Interviewer: The target is a DUF1795 domain-containing protein from Lachnospiraceae.

Target sequence: MEYFDEEVISAKHIKRRDEYGSIEEGLYIQNSLTLFHKELLFEEKLSVMMPNEFVIMLPELVDTKYISEKKPDVIYTNLDGSVNFSFNLLVTSSGERDMSYAINMLKTMIKNMNPAYVFFEDKTIESVAGNSISLIQFKSYGIDEAAYNIIYLISIDKYIIQGAFNCRYDDMDEWKRAAFEMIKSINLHV

Starting minibinder: NKFARAVIPVLEQIIEDGEYSLGLLEVILEVRFNEFENTGNDSEEVKQIKEVLEEKIEKAEEMIEKGETDPENTKELIEEIKELLEELIAAS

Here is the predicted structure of the unmutated complex.
């Protein structure tokens, strides 16, 4: 009998995950296949891979969630509002620049505002298009539940994009890869 | 003002380091300026200070769009914003 139950099942499982292990083909998040589409931002200047179920956050909900912070230029959210992905655009006159100092100063400001927040490893990663992405990660605390947060900065051509991804802290392990892939997908639309 | 107290040390660090990038300043202020703008029971002095701060942020945005971001102009704007935030704290 050539049934290698554990090894054969593991190999098949890995192969199926690989077939759905990309933002282009879909990602399994919380045991559900999430499909993505190219979403256009800022009068079609930029594109990002966005989950099909995400929608622009209603203004009333924006006012509720961003009482103490500047409202992002664009916010997408899932159906129950538990996962959010936001974007701010700065137009500059010059080309790409290193954002590592800026993200560190932003981290310092957040720590000054919120001494209880727990920061995870800072990262510099490369977008799909080859742009440098600076990001910080932290656990924030609300009245009812904690959140996992990413704040990112990307310099692309004459644009600086700053934004955030957040979800429930309990969902961090399920969303972290997808959040990184979504941020890495931000690019100029041609 | 909790926002002002949090931001002033960051601006002091930028000045000390000599990192006079207007894009850096705009990113920092864009993230946190909401609290500064949303108080409802401001004194007349506080309202005046906030109005001038709004003008400085608008100037920063204009400078970025026009590419007028040389280090000397950026340093001056950062120092002006810091002084206004110190005044805001004193008036609050």
């Amino acid at each position: 009998m050539e049934y290698f139950d554990e090894e054969v099942i593991s190999a098949k499982h890995i192969k199926r995950r690989d077939e759905y292990g990309s933002i282009e083909e879909g990602l399994y998040i919380q045991n559900s296949l999430t499909l993505f589409h190219k979403e256009l931002l800022f009068e079609e200047k930029l594109s990002v891979m966005m989950p099909n179920e995400f929608v622009i956050m209603l203004p009333e909900l924006v006012d509720t969630k961003y009482i103490s912070e500047k409202k992002p230029d664009v916010i997408y959210t899932n159906l129950d509002g538990s996962v959010n992905f936001s974007f701010n655009l700065l137009v500059t006159s010059s080309g790409e620049r290193d954002m590592s100092y800026a993200i560190n100063m932003l981290k310092t400001m957040i720590k000054n505002m919120n001494p209880a927040y727990v920061f995870f490893e800072d990262k510099t990663i490369e977008s799909v298009a080859g742009n440098s992405i600076s990001l910080i990660q932290f656990k924030s605390y609300g009245i009812d539940e904690a959140a996992y947060n990413i704040i990112y900065l990307i310099s692309i051509d004459k644009y600086i994009i700053q934004g955030a991804f957040n979800c429930r802290y309990d969902d961090m392990d399920e969303w972290k890869r997808a959040a990184f892939e979504m941020i890495k997908s931000i690019n100029l639309h041609v | 003002n909790k926002f002002a107290r949090a931001v002033i040390p960051v601006l002091e660090q930028i000045i000390e380091d000599g990192e006079y990038s207007l894009g850096l300043l705009e990113v920092i202020l864009e993230v946190r300026f909401n609290e500064f703008e949303n108080t409802g029971n401001d004194s007349e002095e506080v309202k005046q200070i906030k109005e001038v701060l709004e003008e400085k942020i608008e100037k920063a945005e204009e400078m970025i769009e026009k590419g007028e971001t040389d280090p000397e102009n950026t340093k001056e704007l950062i120092e002006e914003i810091k002084e206004l935030l110190e005044e805001l704290i004193a008036a609050s």

All structures and substitution effects here are computed predictions, not measurements.

In which direction does D17->L + N34->Y + E35->M push binding?

Designer: Sharply downward, in the prediction. Binder D17 loses its hydrogen bond to target Y101, and binder N34 loses its bonds to the target backbone at Y66 and E69. The pose changes, with L17 against target M109, I110 and M113, while binder Y34 and M35 find no steady partner. The lost bonds may have oriented the binder. The starting design remains the parent.

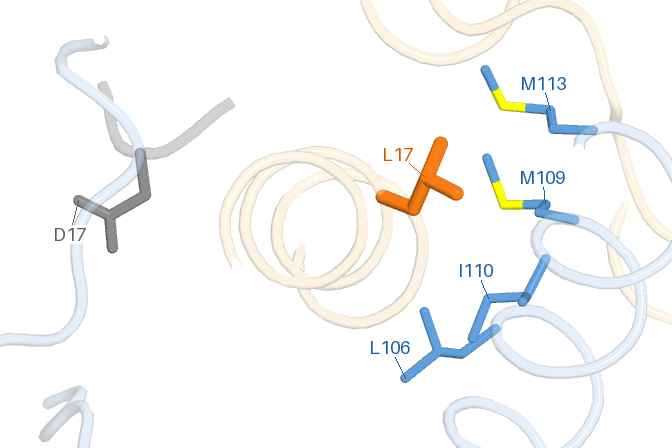
D17->L near target L106, M109, I110 and M113, with the old binder overlaid on the new pose, the old side chain gray, the new orange and target residues blue. Throughout, dashed lines are the polar contacts of just the one model drawn; some don't hold up in repeat predictions, and the text doesn't count them.

Interviewer: With V10->S + G67->E, would the complex be more or less stable?

Designer: Much less stable, as modelled. Binder V10 sits against target M105, T108 and M109, while G67, in a binder loop, only grazes target S93. Serine plausibly suits that greasy patch poorly, but the variant has no reliable pose to inspect.

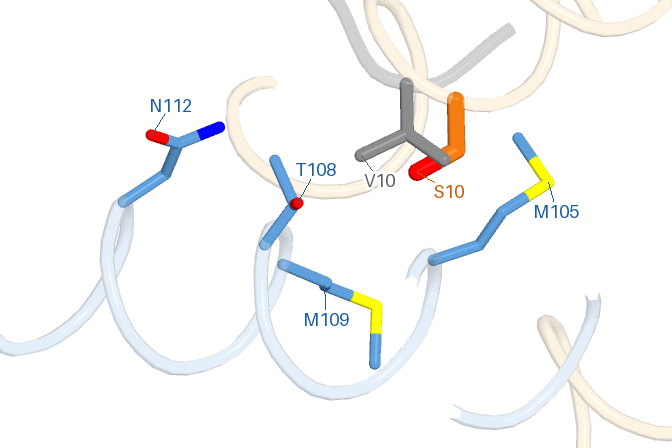
V10->S with target M105, T108, M109 and N112.

Interviewer: Would V10->M + E30->N + R32->K mature affinity?

Designer: No, predicted affinity erodes badly. In the parent, E30 rests against target K70 and R32 has no steady partner. Methionine may be too long for the valine's site, though three substitutions and an uncertain pose leave the cause open.

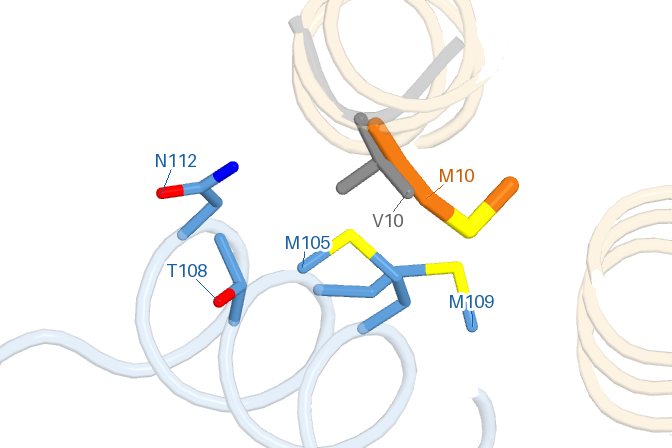
V10->M, overlaid on the parent's pose, with target M105, T108, M109 and N112.

Interviewer: Does I14->L + L24->I outperform the parent?

Designer: No, it is predicted to underperform. On the binder's first helix, L14 still meets target Y101 and M105. On the second, I24 keeps target Y101 but loses A102 and M105. Altered branching at either position could spoil the fit.

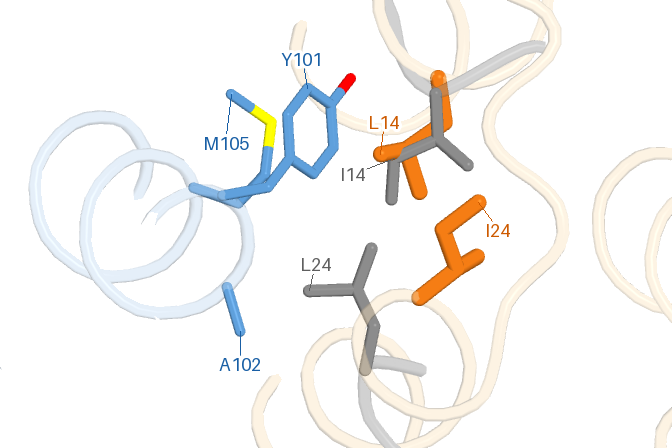
I14->L + L24->I with target Y101, A102 and M105.

Interviewer: What does K2->M + V10->I do to binding?

Designer: Decline, and a large predicted one. Methionine cannot reproduce binder K2's side-chain hydrogen bonding, and isoleucine adds bulk where binder V10 meets the target helix. The variant cannot be placed confidently, so either could be responsible.

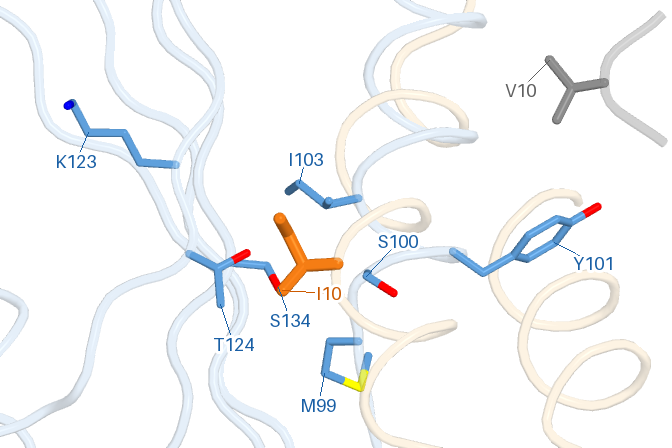
V10->I, overlaid on the parent's pose, with target residues including M99, Y101, I103 and K123.

Interviewer: Is S21->D likely to strengthen binding?

Designer: Yes, that is the prediction. Serine in this binder loop only brushes target R97, whereas aspartate forms a salt bridge with it, which probably explains the gain. The binder's second helix also picks up contacts with target L90, M109 and I160. This becomes the parent.

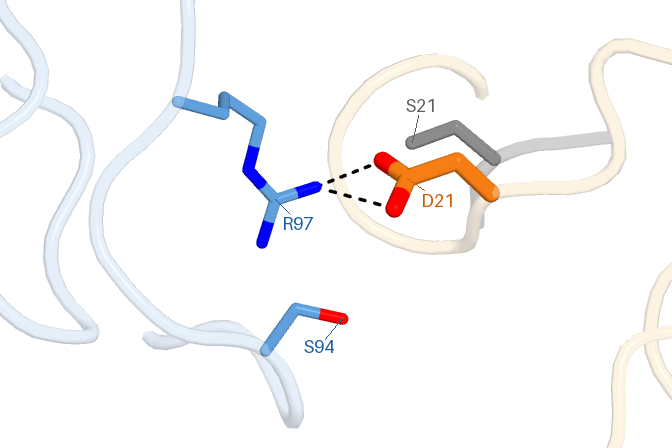
S21->D with target S94 and R97.

Interviewer: Which way does K2->M alone push binding?

Designer: Downward, as computed. Binder K2 lies against target M113 and hydrogen-bonds to its backbone, while methionine hardly reaches it. The drop is milder than with V10->I included, suggesting that isoleucine hurts too, although the parents differ.

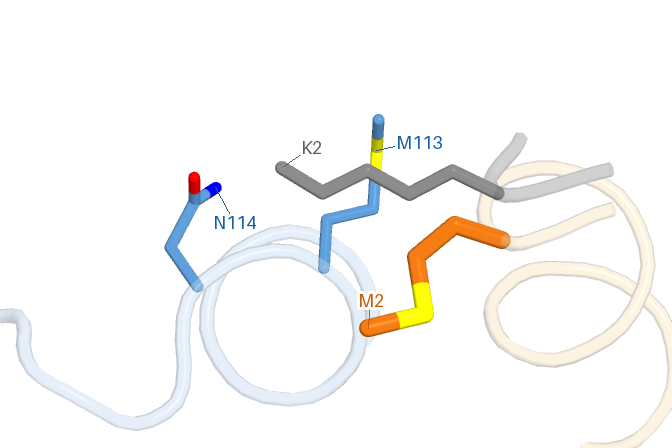
K2->M with target M113 and N114.

Interviewer: Would G23->P + E26->K make the complex more or less stable?

Designer: More stable, by prediction, so both carry forward. Early in the binder's second helix, P23 settles against target T92 and R97, which glycine only skims. Its ring may add both surface and rigidity. Binder position 26 stays at the fringe of target L90, but this round cannot separate the two effects.

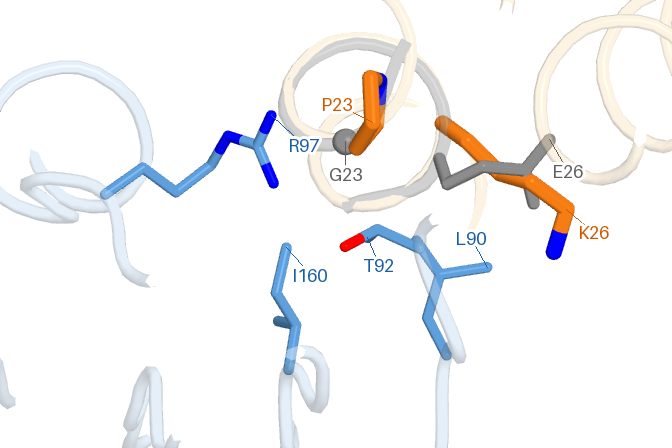
G23->P + E26->K with target L90, T92, R97 and I160.

Interviewer: Is D21->N an affinity-maturing substitution?

Designer: No, it erodes predicted affinity. Binder N21 still hydrogen-bonds to target R97, but the salt bridge is gone. Since asparagine is about the size of aspartate, and neutral serine also falls short, the charge appears to matter.

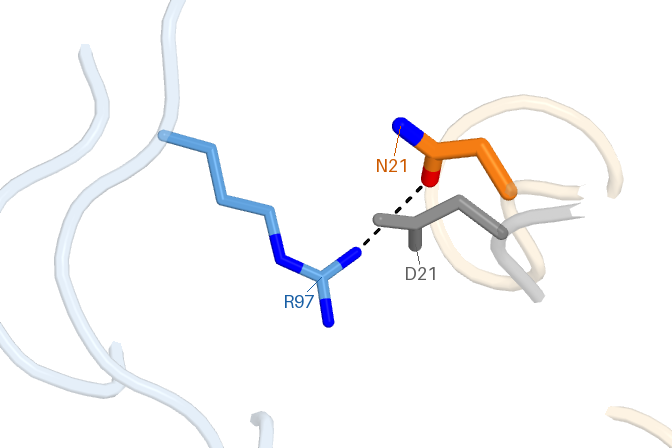
D21->N with target R97.

Interviewer: Is it fair to say F33->E outperforms the parent?

Designer: No, they are on par in the prediction, and the parent stays. Phenylalanine and glutamate at this second-helix position both just graze target K70, so the new charge gains no salt bridge.

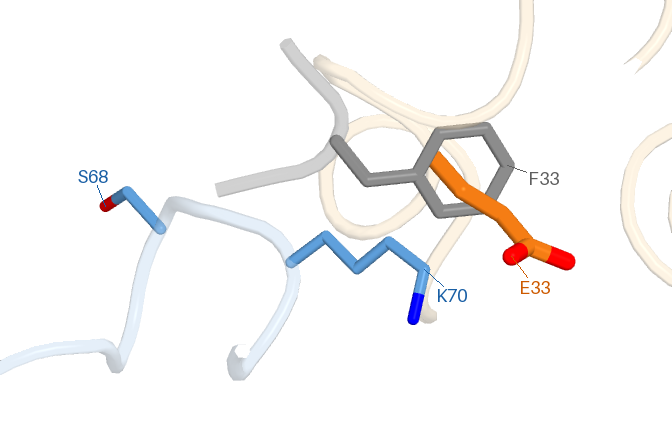
F33->E with target S68 and K70.

Interviewer: Give me a verdict on the binding effect of F33->T.

Designer: None, as modelled. Binder T33 rests against target M113, and binder V31 gains target M109, yet these contacts bring no clear benefit. F33 is retained.

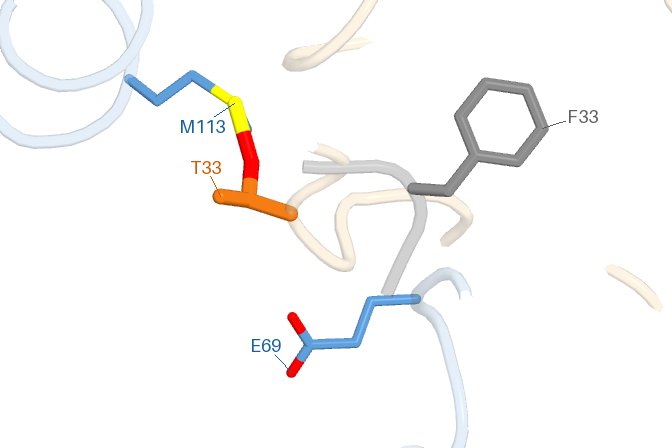
F33->T with target E69 and M113, the old binder overlaid on the new pose.

Interviewer: Is N1->H + R5->N + K26->E likely to strengthen binding?

Designer: No, it is expected to be neutral, and none is kept. Binder positions 1 and 5 have no lasting target contact before or after, while E26 leans on target L90. That hints that proline, more than lysine, drives the gain from G23->P + E26->K.

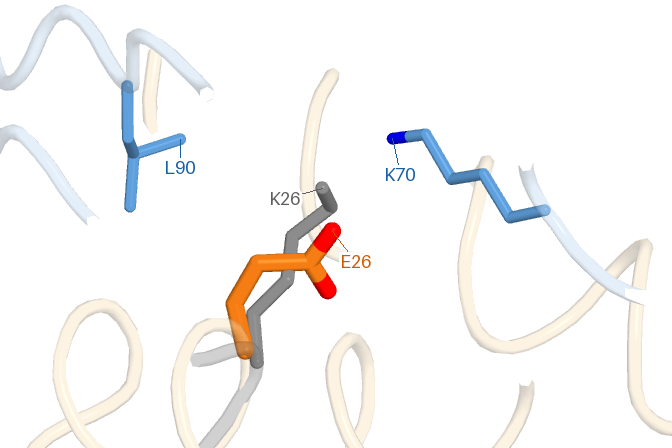
K26->E with target K70 and L90.

Interviewer: Where does L24->E push binding?

Designer: Nowhere; predicted binding stays put, as does the parent. Binder E24 keeps target R97 and A102 but loses M99. Perhaps the nearby arginine makes an acid tolerable. In this parent, leucine is not essential there.

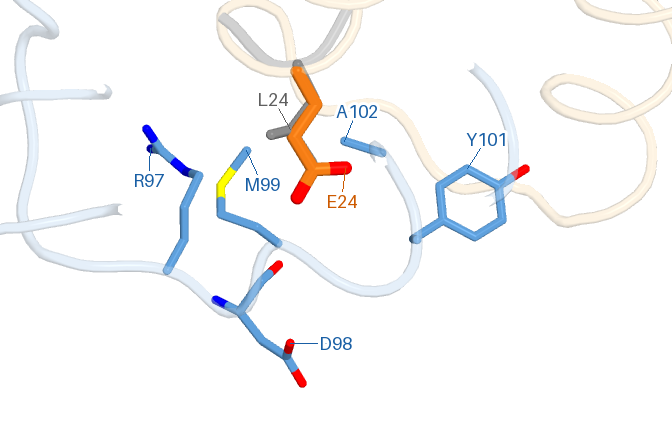
L24->E with target R97, D98, M99, Y101 and A102.

Interviewer: With D17->F + E35->I + I64->Y, is the complex more or less stable?

Designer: Far less stable in the prediction, with no dependable pose. Phenylalanine cannot make binder D17's hydrogen bond to target Y101. Tyrosine enlarges third-helix I64, which lies against target L90, while binder E35 has little contact to lose. Both rounds replacing D17 fare badly, but both also alter E35, so neither isolates a cause.

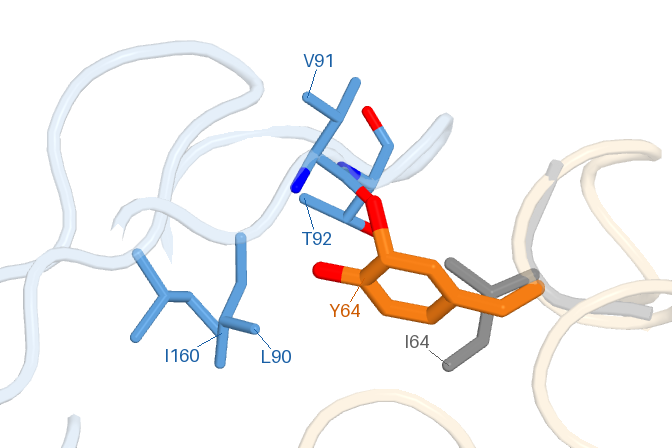
I64->Y with target L90, V91, T92 and I160.

Interviewer: Would E30->L + R32->M + E35->W count as affinity-maturing?

Designer: Yes, predicted affinity rises, making this the parent. Binder W35 spreads across target L106, M109, I110 and M113, where glutamate had only glancing contact, and binder M32 joins it on M109. The pose shifts: binder L30 leaves target K70, and binder K2 releases target M113. Covering that hydrophobic patch plausibly outweighs those losses, though the credit belongs to the three together.

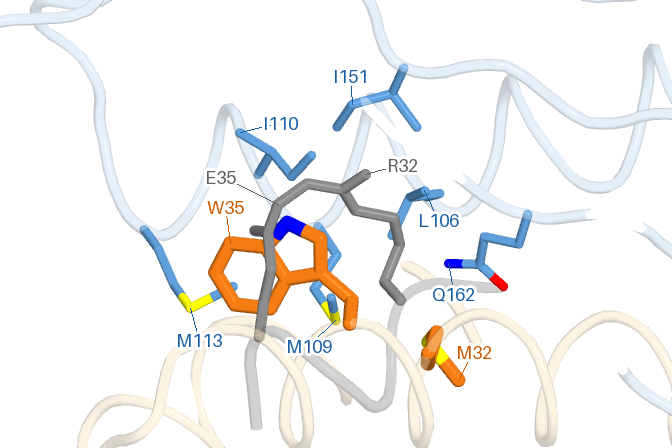
E35->W + R32->M with target L106, M109, I110 and M113, the old binder overlaid on the new pose.

Interviewer: Does K26->E alone outperform this parent?

Designer: Yes, it is predicted to bind better, and it is kept. Binder K26 only skirts target V91, T92 and S93. Glutamate nestles against T92 and S93, hydrogen-bonding to both the backbone and side chain of S93. The same substitution belongs to a neutral round earlier, when it faces target L90, so the shifted pose probably supplies its new partner.

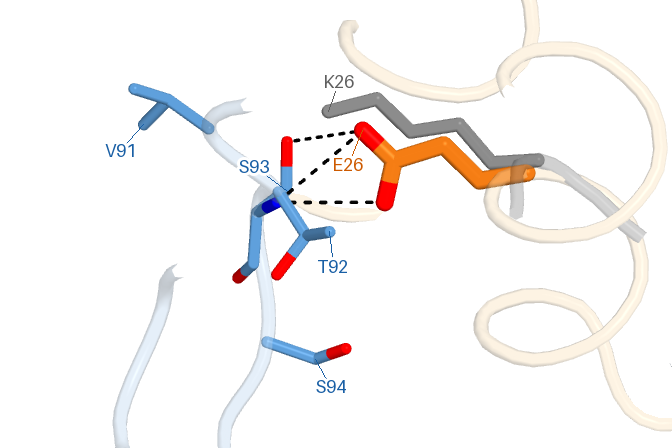
K26->E with target V91, T92, S93 and S94.

Interviewer: Which design is best overall?

Designer: The one carrying S21->D + G23->P + E30->L + R32->M + E35->W, with position 26 back to its original glutamate. It has a confidently modelled interface and is predicted to bind far better than the start.

Final sequence: NKFARAVIPVLEQIIEDGEYDLPLLEVILLVMFNWFENTGNDSEEVKQIKEVLEEKIEKAEEMIEKGETDPENTKELIEEIKELLEELIAAS

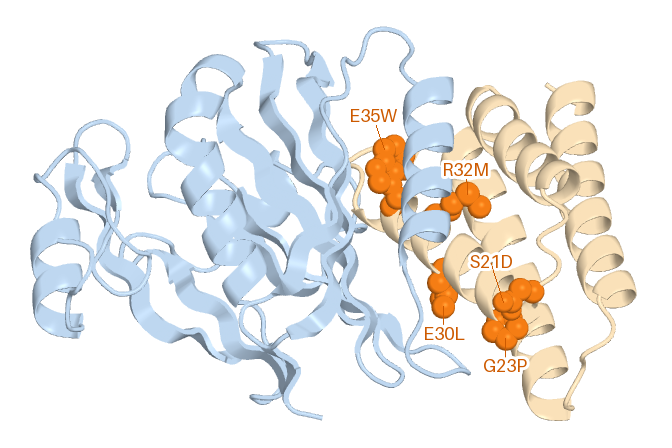
The final complex, with the target pale blue, the binder pale orange and side chains that differ from the start as orange spheres.

Interviewer: What does this target want from a binder?

Designer: The predictions favor hydrophobic cover for the target helix from Y101 to M113. The binder's first helix supplies F3, A6, V7 and a compact V10, and its second supplies I28, V31, M32 and the aromatics W35 and F36.

Around that core, they favor matched polar groups: binder D21 for target R97, binder E26 for target S93, binder D17 for target Y101, and binder N34 for target Q162. Proline at binder position 23 appears to suit the neighboring target loop.

They argue against removing the charge at binder position 21 and, less directly because those substitutions come in groups, against replacing V10 or making D17 hydrophobic. Binder K2 is preferred over methionine while it reaches target M113, whereas position 33 tolerates polar replacements. Each preference depends on the pose, so a side chain deserves another look whenever the binder shifts.